Target, a DUF1488 family protein from Sphingomonas: MASSLVIDQNSLTDNDRERQVEFTAEIDGDDRDFAVKYAVLKELSGDEPEDDALELFERFSDEIVDVCAEAAMKKPSASLIVIDEGDLE

Starting binder, a nanobody numbered sequentially along its chain: EVQLVESGGGLVQPGGSLRLSCTASGMDLYNRRTGWYRQAPGNQRELAATISLRGRLRYADSVKGRFTISRDKNTVYLQMNSLKPEDTAVYYCHLDDHVSPFYVDIYWGQGTQVTVSS

This is the structural model for those sequences.
Amino acid sequence: MASSLVIDQNSLTDNDRERQVEFTAEIDGDDRDFAVKYAVLKELSGDEPEDDALELFERFSDEIVDVCAEAAMKKPSASLIVIDEGDLE
Amino acid sequence: EVQLVESGGGLVQPGGSLRLSCTASGMDLYNRRTGWYRQAPGNQRELAATISLRGRLRYADSVKGRFTISRDKNTVYLQMNSLKPEDTAVYYCHLDDHVSPFYVDIYWGQGTQVTVSS
Repeated sequence: MASSLVIDQNSLTDNDRERQVEFTAEIDGDDRDFAVKYAVLKELSGDEPEDDALELFERFSDEIVDVCAEAAMKKPSASLIVIDEGDLE
Repeated sequence: EVQLVESGGGLVQPGGSLRLSCTASGMDLYNRRTGWYRQAPGNQRELAATISLRGRLRYADSVKGRFTISRDKNTVYLQMNSLKPEDTAVYYCHLDDHVSPFYVDIYWGQGTQVTVSS
């Protein structure tokens, strides 16, 4: 009884206008689209992203992956899974 | 080979207490996200309590103040106090195993039934 989530590193996109990092992840063989808000990166790092959102994402990728897997279970039908700071609480 | 074995479920009256245990073989639980989800009949599996890989505790709003999660090297525990009929569910423990920085496998136990009924 195992599940898996794999973030496609080549899909990582810093969307400064929407203040989020966007990407695709494969969950049990199915691609799902995600957005991680800058507020999550701030909560994890203690610092507001300033042109370094992808660096912060990579630094905390292990915790971000866990949160994404949990969110996907909560939202099995969503076309875009948005992770905000409430997903850390 | 990772195996998770839950125990401690059962039938209890409202207001009662139960303590669930989940023993992991093949991995220790430190520096890994671990915890408990639950699934009532007809519902999706939902978070009850977790410990993040960095040790942050999280609880569903419905169980805050009544449930306490803890762990040692190879066992995660859920102390459930002031149980209510709506806590009736199969409780599953889980463990996240990071294969690489962008890749996680999530292992689940077989579940233990908790029934709260007068």

The site is an acidic helical face of the target (E58, D62, E63, D66, E70), flanked by its N-terminal strand and its C-terminal residues. The binder's CDR3 pairs backbone to backbone with target S3, L5 and I7, while arginines from CDR1 and CDR2 meet the acids. All structures and outcomes here are computed, and none has been checked by experiment. Each trial edits the best binder so far, called the parent, and is compared with it.

Trial 1 is F102Y, and binding after it is predicted to be stronger. This CDR3 ring lies between the target's strand and helix. Tyrosine keeps the backbone hydrogen bond to target I7 and the packing against I7, Q9, F57 and S61, and trades contact with E58 for L12. Its hydroxyl shows no hydrogen bond, so the gain may come from a better-seated ring. F102Y is carried forward.

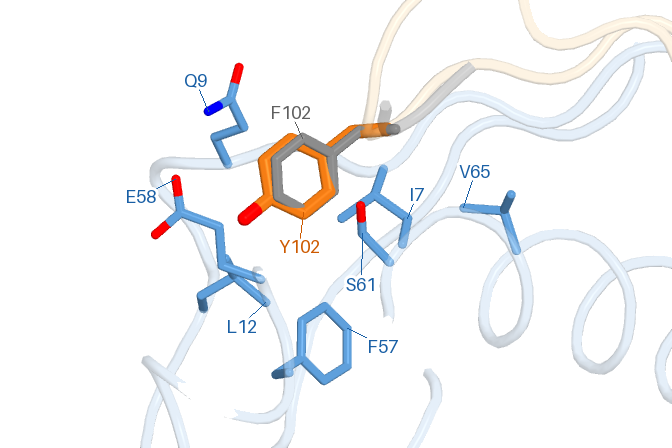
F102Y beside target I7, Q9, L12 and F57, with the old side chain gray, the new one orange and target residues blue. Only one of the repeated predictions is pictured each time, with dashes for its possible hydrogen bonds; the description keeps to bonds found in a majority of the models.

In trial 2, H98N produces much weaker predicted binding. The parent's CDR3 histidine rests on target D62 and hydrogen-bonds to its backbone and to D66. Asparagine can also donate hydrogen bonds but offers less surface, which may matter in this parent. The variant has no reliable pose to check that against.

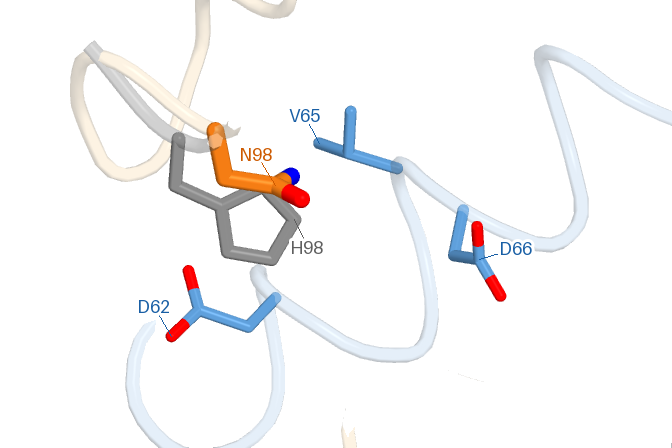
H98N with target D62, V65 and D66.

For trial 3, with L53K, Y102T and D105S, predicted affinity falls sharply. The edits remove a CDR2 leucine lying on target D62 and E63, the ring at 102, and a CDR3 aspartate that only grazes S3 and S4. Losing the ring is a plausible cause, but the variant does not dock convincingly and no edit is isolated.

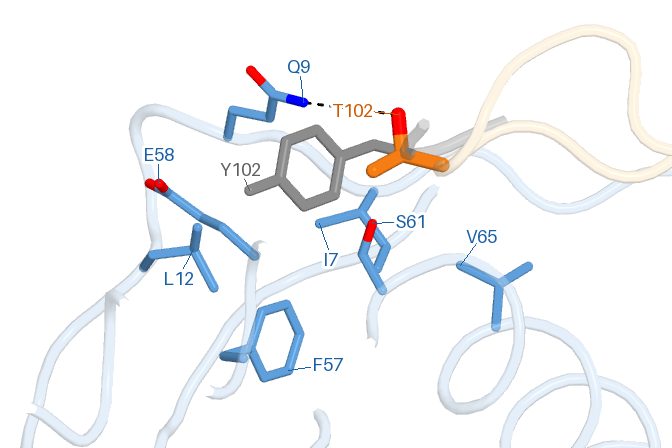
Y102T with target I7, Q9, L12 and F57.

Trial 4 combines R58N, V104I and I106L, and the computed verdict is strongly unfavorable. Both CDR3 replacements keep their backbone bonds to the target strand. In CDR2, asparagine gives up the arginine's salt bridge to target E70 and hardly reaches E89. Binder R54 and R56 also lose their bridges to D62 and E63, respectively, so weakened charge pairing is the likeliest explanation.

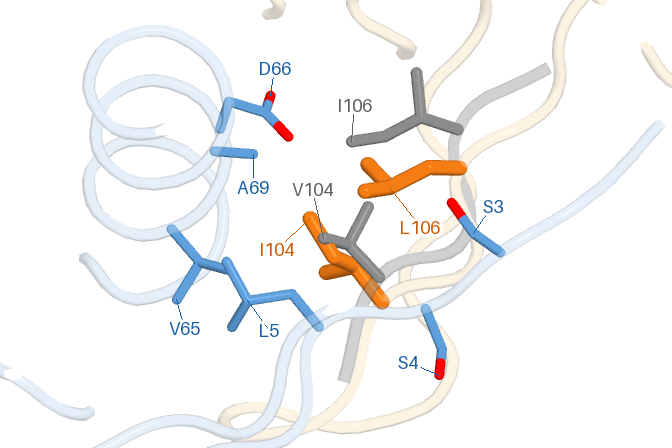
V104I and I106L with target S3, S4, L5, V65 and A69.

Binding after trial 5, with D96S, Y102H and Y103F in CDR3, is predicted to be weaker. Serine replaces a like-charge contact with a hydrogen bond to target D66, and F103 still covers V6. Histidine bonds to target E58 but leaves L12 and F57, while binder V104 loses its packing on L5. The lost nonpolar contact may outweigh the new polar bonds.

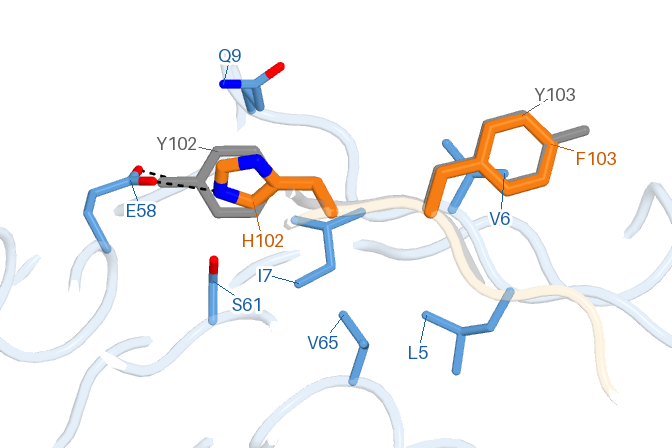
Y102H and Y103F with target V6, I7, Q9, E58 and S61.

What R54Y produces in trial 6 is weaker predicted binding. The CDR2 arginine forms salt bridges with target D62 and E63, whereas tyrosine merely leans on E63. Binder H98 also loses its bond to the D62 backbone. This single edit suggests that the acidic pair wants a positive partner, which an aromatic ring cannot replace.

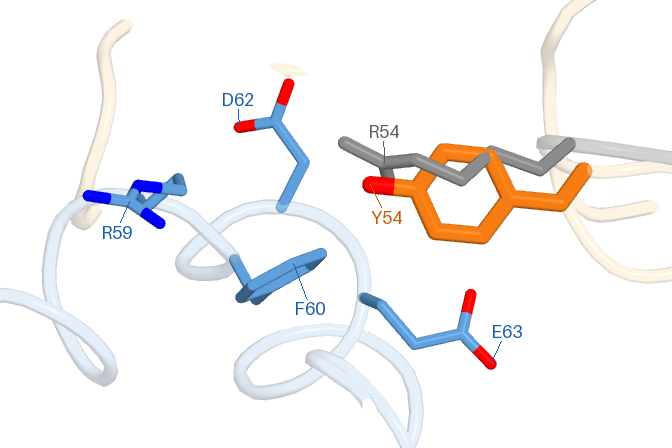
R54Y with target D62 and E63.

For the R33A, L53R and Y102H variant of trial 7, predicted affinity declines steeply. Alanine cannot reproduce the CDR1 arginine's salt bridge to target E70 or its reach over D66. The other edits put a charge where leucine lay on D62 and E63, and shrink the ring at 102. With no dependable pose, their shares of the loss are unknown.

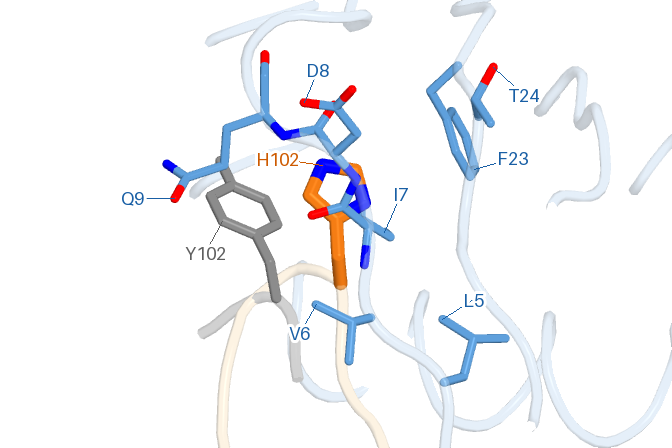
Y102H, with the variant laid onto the parent's pose, near target I7 and Q9.

Trial 8 brings R58K, D96L and P101K, and the computed verdict is favorable. Leucine removes a negative charge beside target D66 and packs against D66, A69 and M73. K101 in CDR3 adds a salt bridge to target E58. K58 lacks the arginine's bridge to E70, but binder Y37 now hydrogen-bonds to that acid, and binder R33 gains a bridge to D66. Better charge matching and nonpolar cover could both contribute, although no edit can take the credit alone. All three enter the parent.

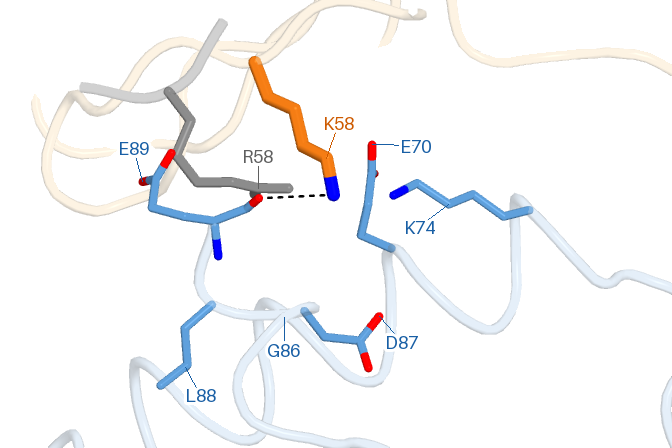
R58K with target E70, K74, L88 and E89.

Binding after trial 9, with R33P, R54G and I106V, is predicted to be much weaker. Proline loses the salt bridges to target D66 and E70, and glycine loses those to D62 and E63. Valine keeps the backbone bond to S3 but no longer reaches M73. Leaving so much of the acidic helix unpaired probably dominates.

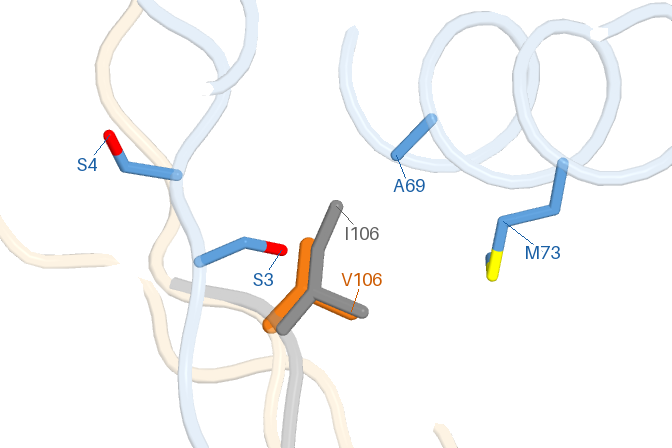
I106V with target S3, S4, A69 and M73.

In trial 10, R33D, L57S and L96F produce far weaker predicted binding. Aspartate puts a negative charge beside target D66, where arginine had formed a salt bridge. Phenylalanine touches D66 but loses A69 and M73, and the CDR2 serine gives up only a faint contact with E89. Binder L53 also comes off the helix. Repulsion and a poorer fit at 96 are both plausible causes.

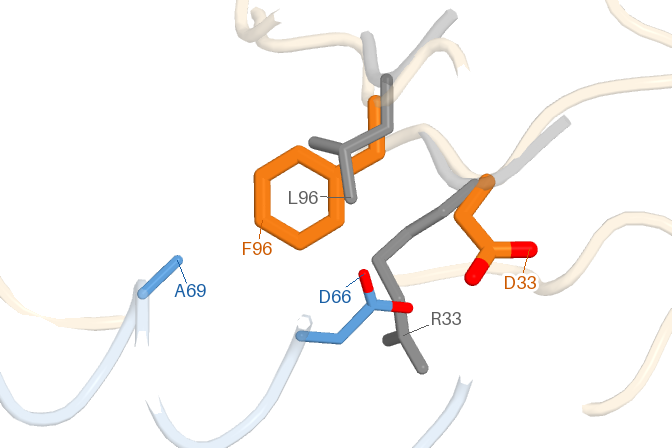
R33D and L96F with target D66 and A69, the old binder laid onto the new pose.

For trial 11, which makes H98N in the current parent, predicted affinity declines. Histidine here packs against target D62, V65 and D66 and hydrogen-bonds to D66, whereas asparagine bonds only to the D62 backbone. The loss is milder than in trial 2, suggesting that the cost of the smaller side chain depends on its surroundings.

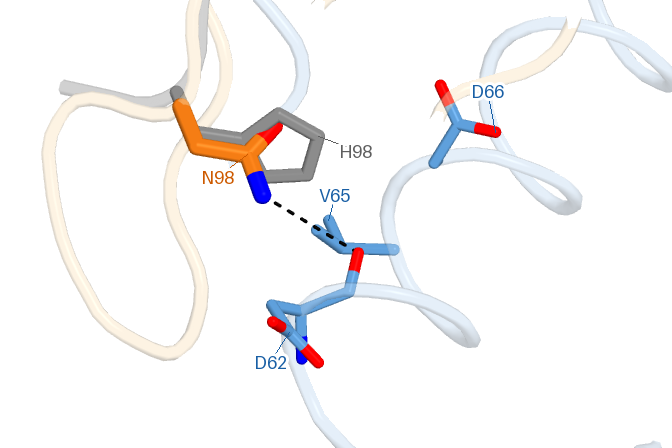
H98N with target D62, V65 and D66.

Trial 12 is Y103E, and the computed verdict is unfavorable. Glutamate still lies against target V6. Elsewhere, binder R33 and K58 gain salt bridges to target E63 and E70, respectively, while binder Y37 lets go of E70. Adding an acid against an acidic target may carry a cost, but these mixed contact changes do not clearly explain the result.

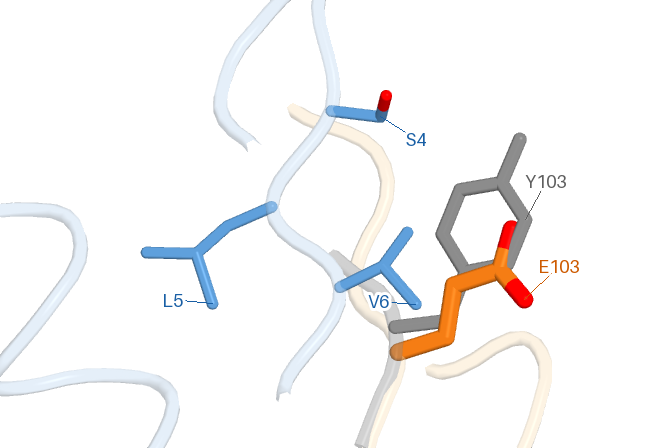
Y103E with target S4, L5 and V6.

Binding after trial 13, with L53Y, L57I and K101V, is predicted to be far weaker, and no trustworthy pose emerges. Tyrosine may be too bulky where leucine lay on target D62, E63 and D66, and valine cannot keep the salt bridge to E58. Binder L57 only brushed target E89, making its replacement a less likely cause.

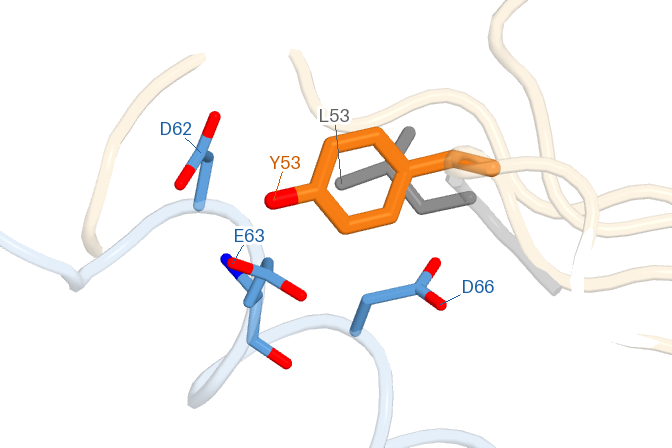
L53Y, with the variant laid onto the parent's pose, near target D62, E63 and D66.

What R33H, H98N and Y103E produce in trial 14 is tighter predicted binding. Histidine at 33 gives up the arginine's salt bridges but still packs against target D66 and E70, and hydrogen-bonds to E70. N98 now bonds to D66 as well as the D62 backbone, and E103 stays on V6. Binder R56 regains a bridge to E63, and K58 gains one to E70.

H98N and Y103E each lost when made alone in this same parent, so the edits appear to depend on one another. Perhaps withdrawing arginine from D66 leaves that acid available to asparagine, though R33H is not tested alone. All three are carried forward.

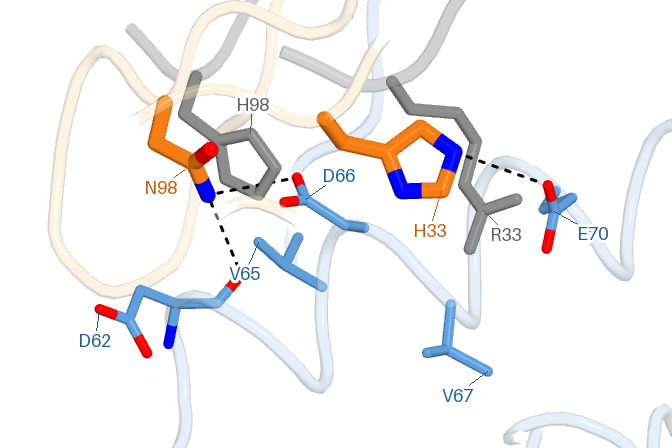
R33H and H98N with target D62, D66 and E70.

For trial 15, with H33Y, K58Y and N98K, predicted affinity drops markedly. Y33 loses the hydrogen bond to target E70, and Y58 loses both the salt bridge to E70 and the bond to the D87 backbone. K98 does form a bridge to D66, but binder R54 and R56 lose theirs to D62 and E63, respectively. The new charge pair apparently cannot make up for the disruption across CDR2.

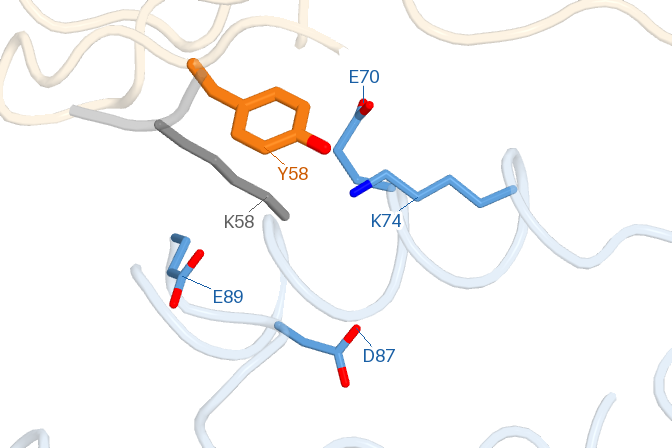
K58Y with target E70, K74, D87 and E89.

Trial 16 combines R54K, L96I and I106T, and the computed verdict is heavily unfavorable, with no credible pose. Lysine keeps the charge but lacks arginine's broad head group for spanning target D62 and E63. Isoleucine changes the shape lying against D66 and A69, and threonine makes the contact with A2, S3 and S4 more polar. Any of these seemingly conservative edits could be responsible.

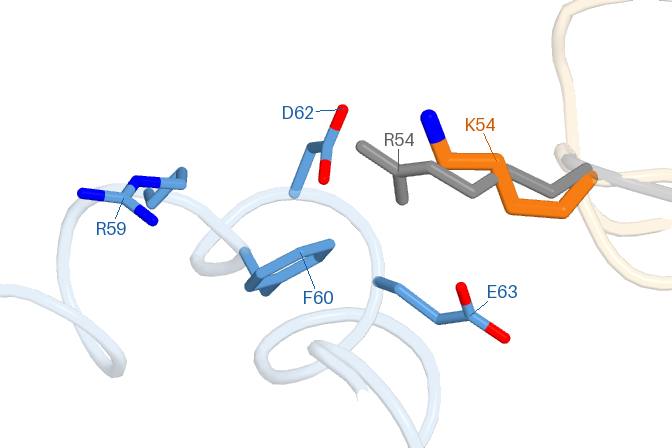
R54K, with the variant laid onto the parent's pose, near target D62 and E63.

Binding after trial 17, with R56L, K58L and N98G, is predicted to be much weaker. The CDR2 leucines give up the salt bridges to target E63 and E70, retaining only contact with L88 and E89. Glycine loses the hydrogen bonds to D62 and D66. Some packing appears elsewhere, but it seems a poor substitute for polar partners along the helix.

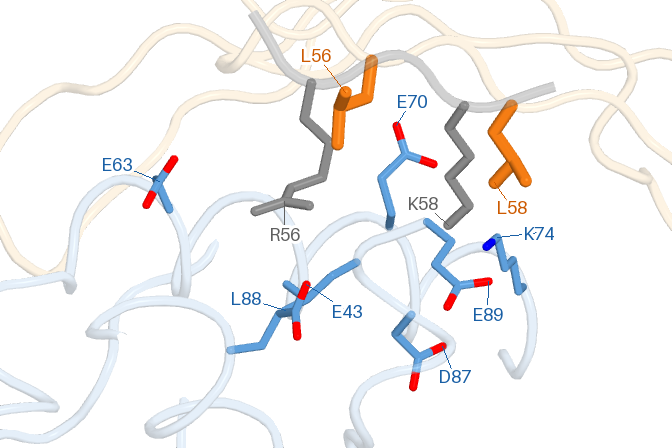
K58L and R56L with target E63, E70, L88 and E89.

In trial 18, H33P, Y102W and E103D produce far weaker predicted binding. Tryptophan keeps the tyrosine's contacts, adds target E58 and hydrogen-bonds to Q9, while D103 still touches V6. Proline, however, loses E70, and binder Y37 loses its hydrogen bond to the same acid. That may outweigh the extra contacts at 102, although tryptophan itself cannot be judged from this combination.

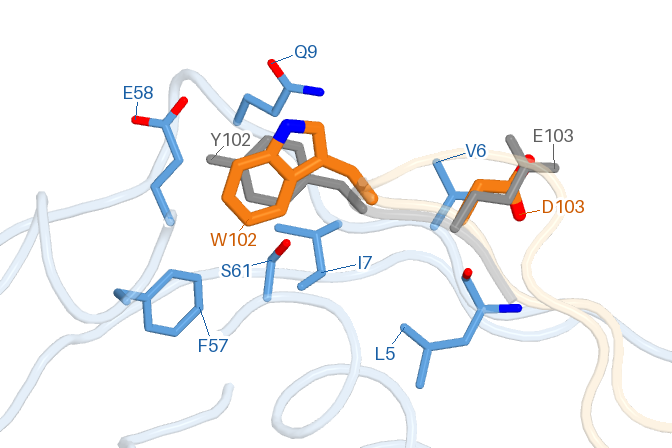
Y102W and E103D with target V6, I7, Q9, F57 and E58.

The best design is the one from trial 14, carrying R33H, R58K, D96L, H98N, P101K, F102Y and Y103E. It has a confidently modelled interface and is predicted to bind far better than the start.

Its sequence: EVQLVESGGGLVQPGGSLRLSCTASGMDLYNRHTGWYRQAPGNQRELAATISLRGRLKYADSVKGRFTISRDKNTVYLQMNSLKPEDTAVYYCHLLDNVSKYEVDIYWGQGTQVTVSS

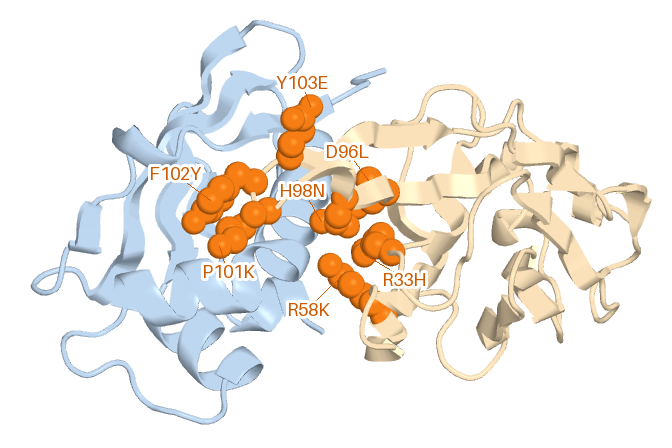
The final complex, with the target pale blue, the binder pale orange and side chains that differ from the start as orange spheres.

The predictions favor a binder that pairs with the target's N-terminal strand while supplying partners along its acidic helix. Binder residues 102, 104 and 106 make the backbone bonds to target I7, L5 and S3. Tyrosine is preferred to phenylalanine at 102, against target I7, L12 and F57, and the best design retains valine at 104 and isoleucine at 106. Nonpolar contact with the helix comes from binder L53 on target D62 and E63, L96 on D66 and A69, and framework Y37 and W108 on M73.

Among the charges, binder R54 facing target D62 and E63 has the most direct support. The favored arrangement also places binder R56 at target E63, K58 at E70 and K101 at E58. Around target D66 and E70, it uses hydrogen-bond donors at binder 33, 37 and 98, which need not be charged. H33, N98 and E103 are best treated as a set, since the latter two each lose alone.

The predictions argue against stripping positive charge from CDR2, placing an acid beside target D66, or leaving E70 without partners. Replacing binder L53, shrinking the ring at 102 and putting proline at 33 also look risky, though those edits appear only in combinations.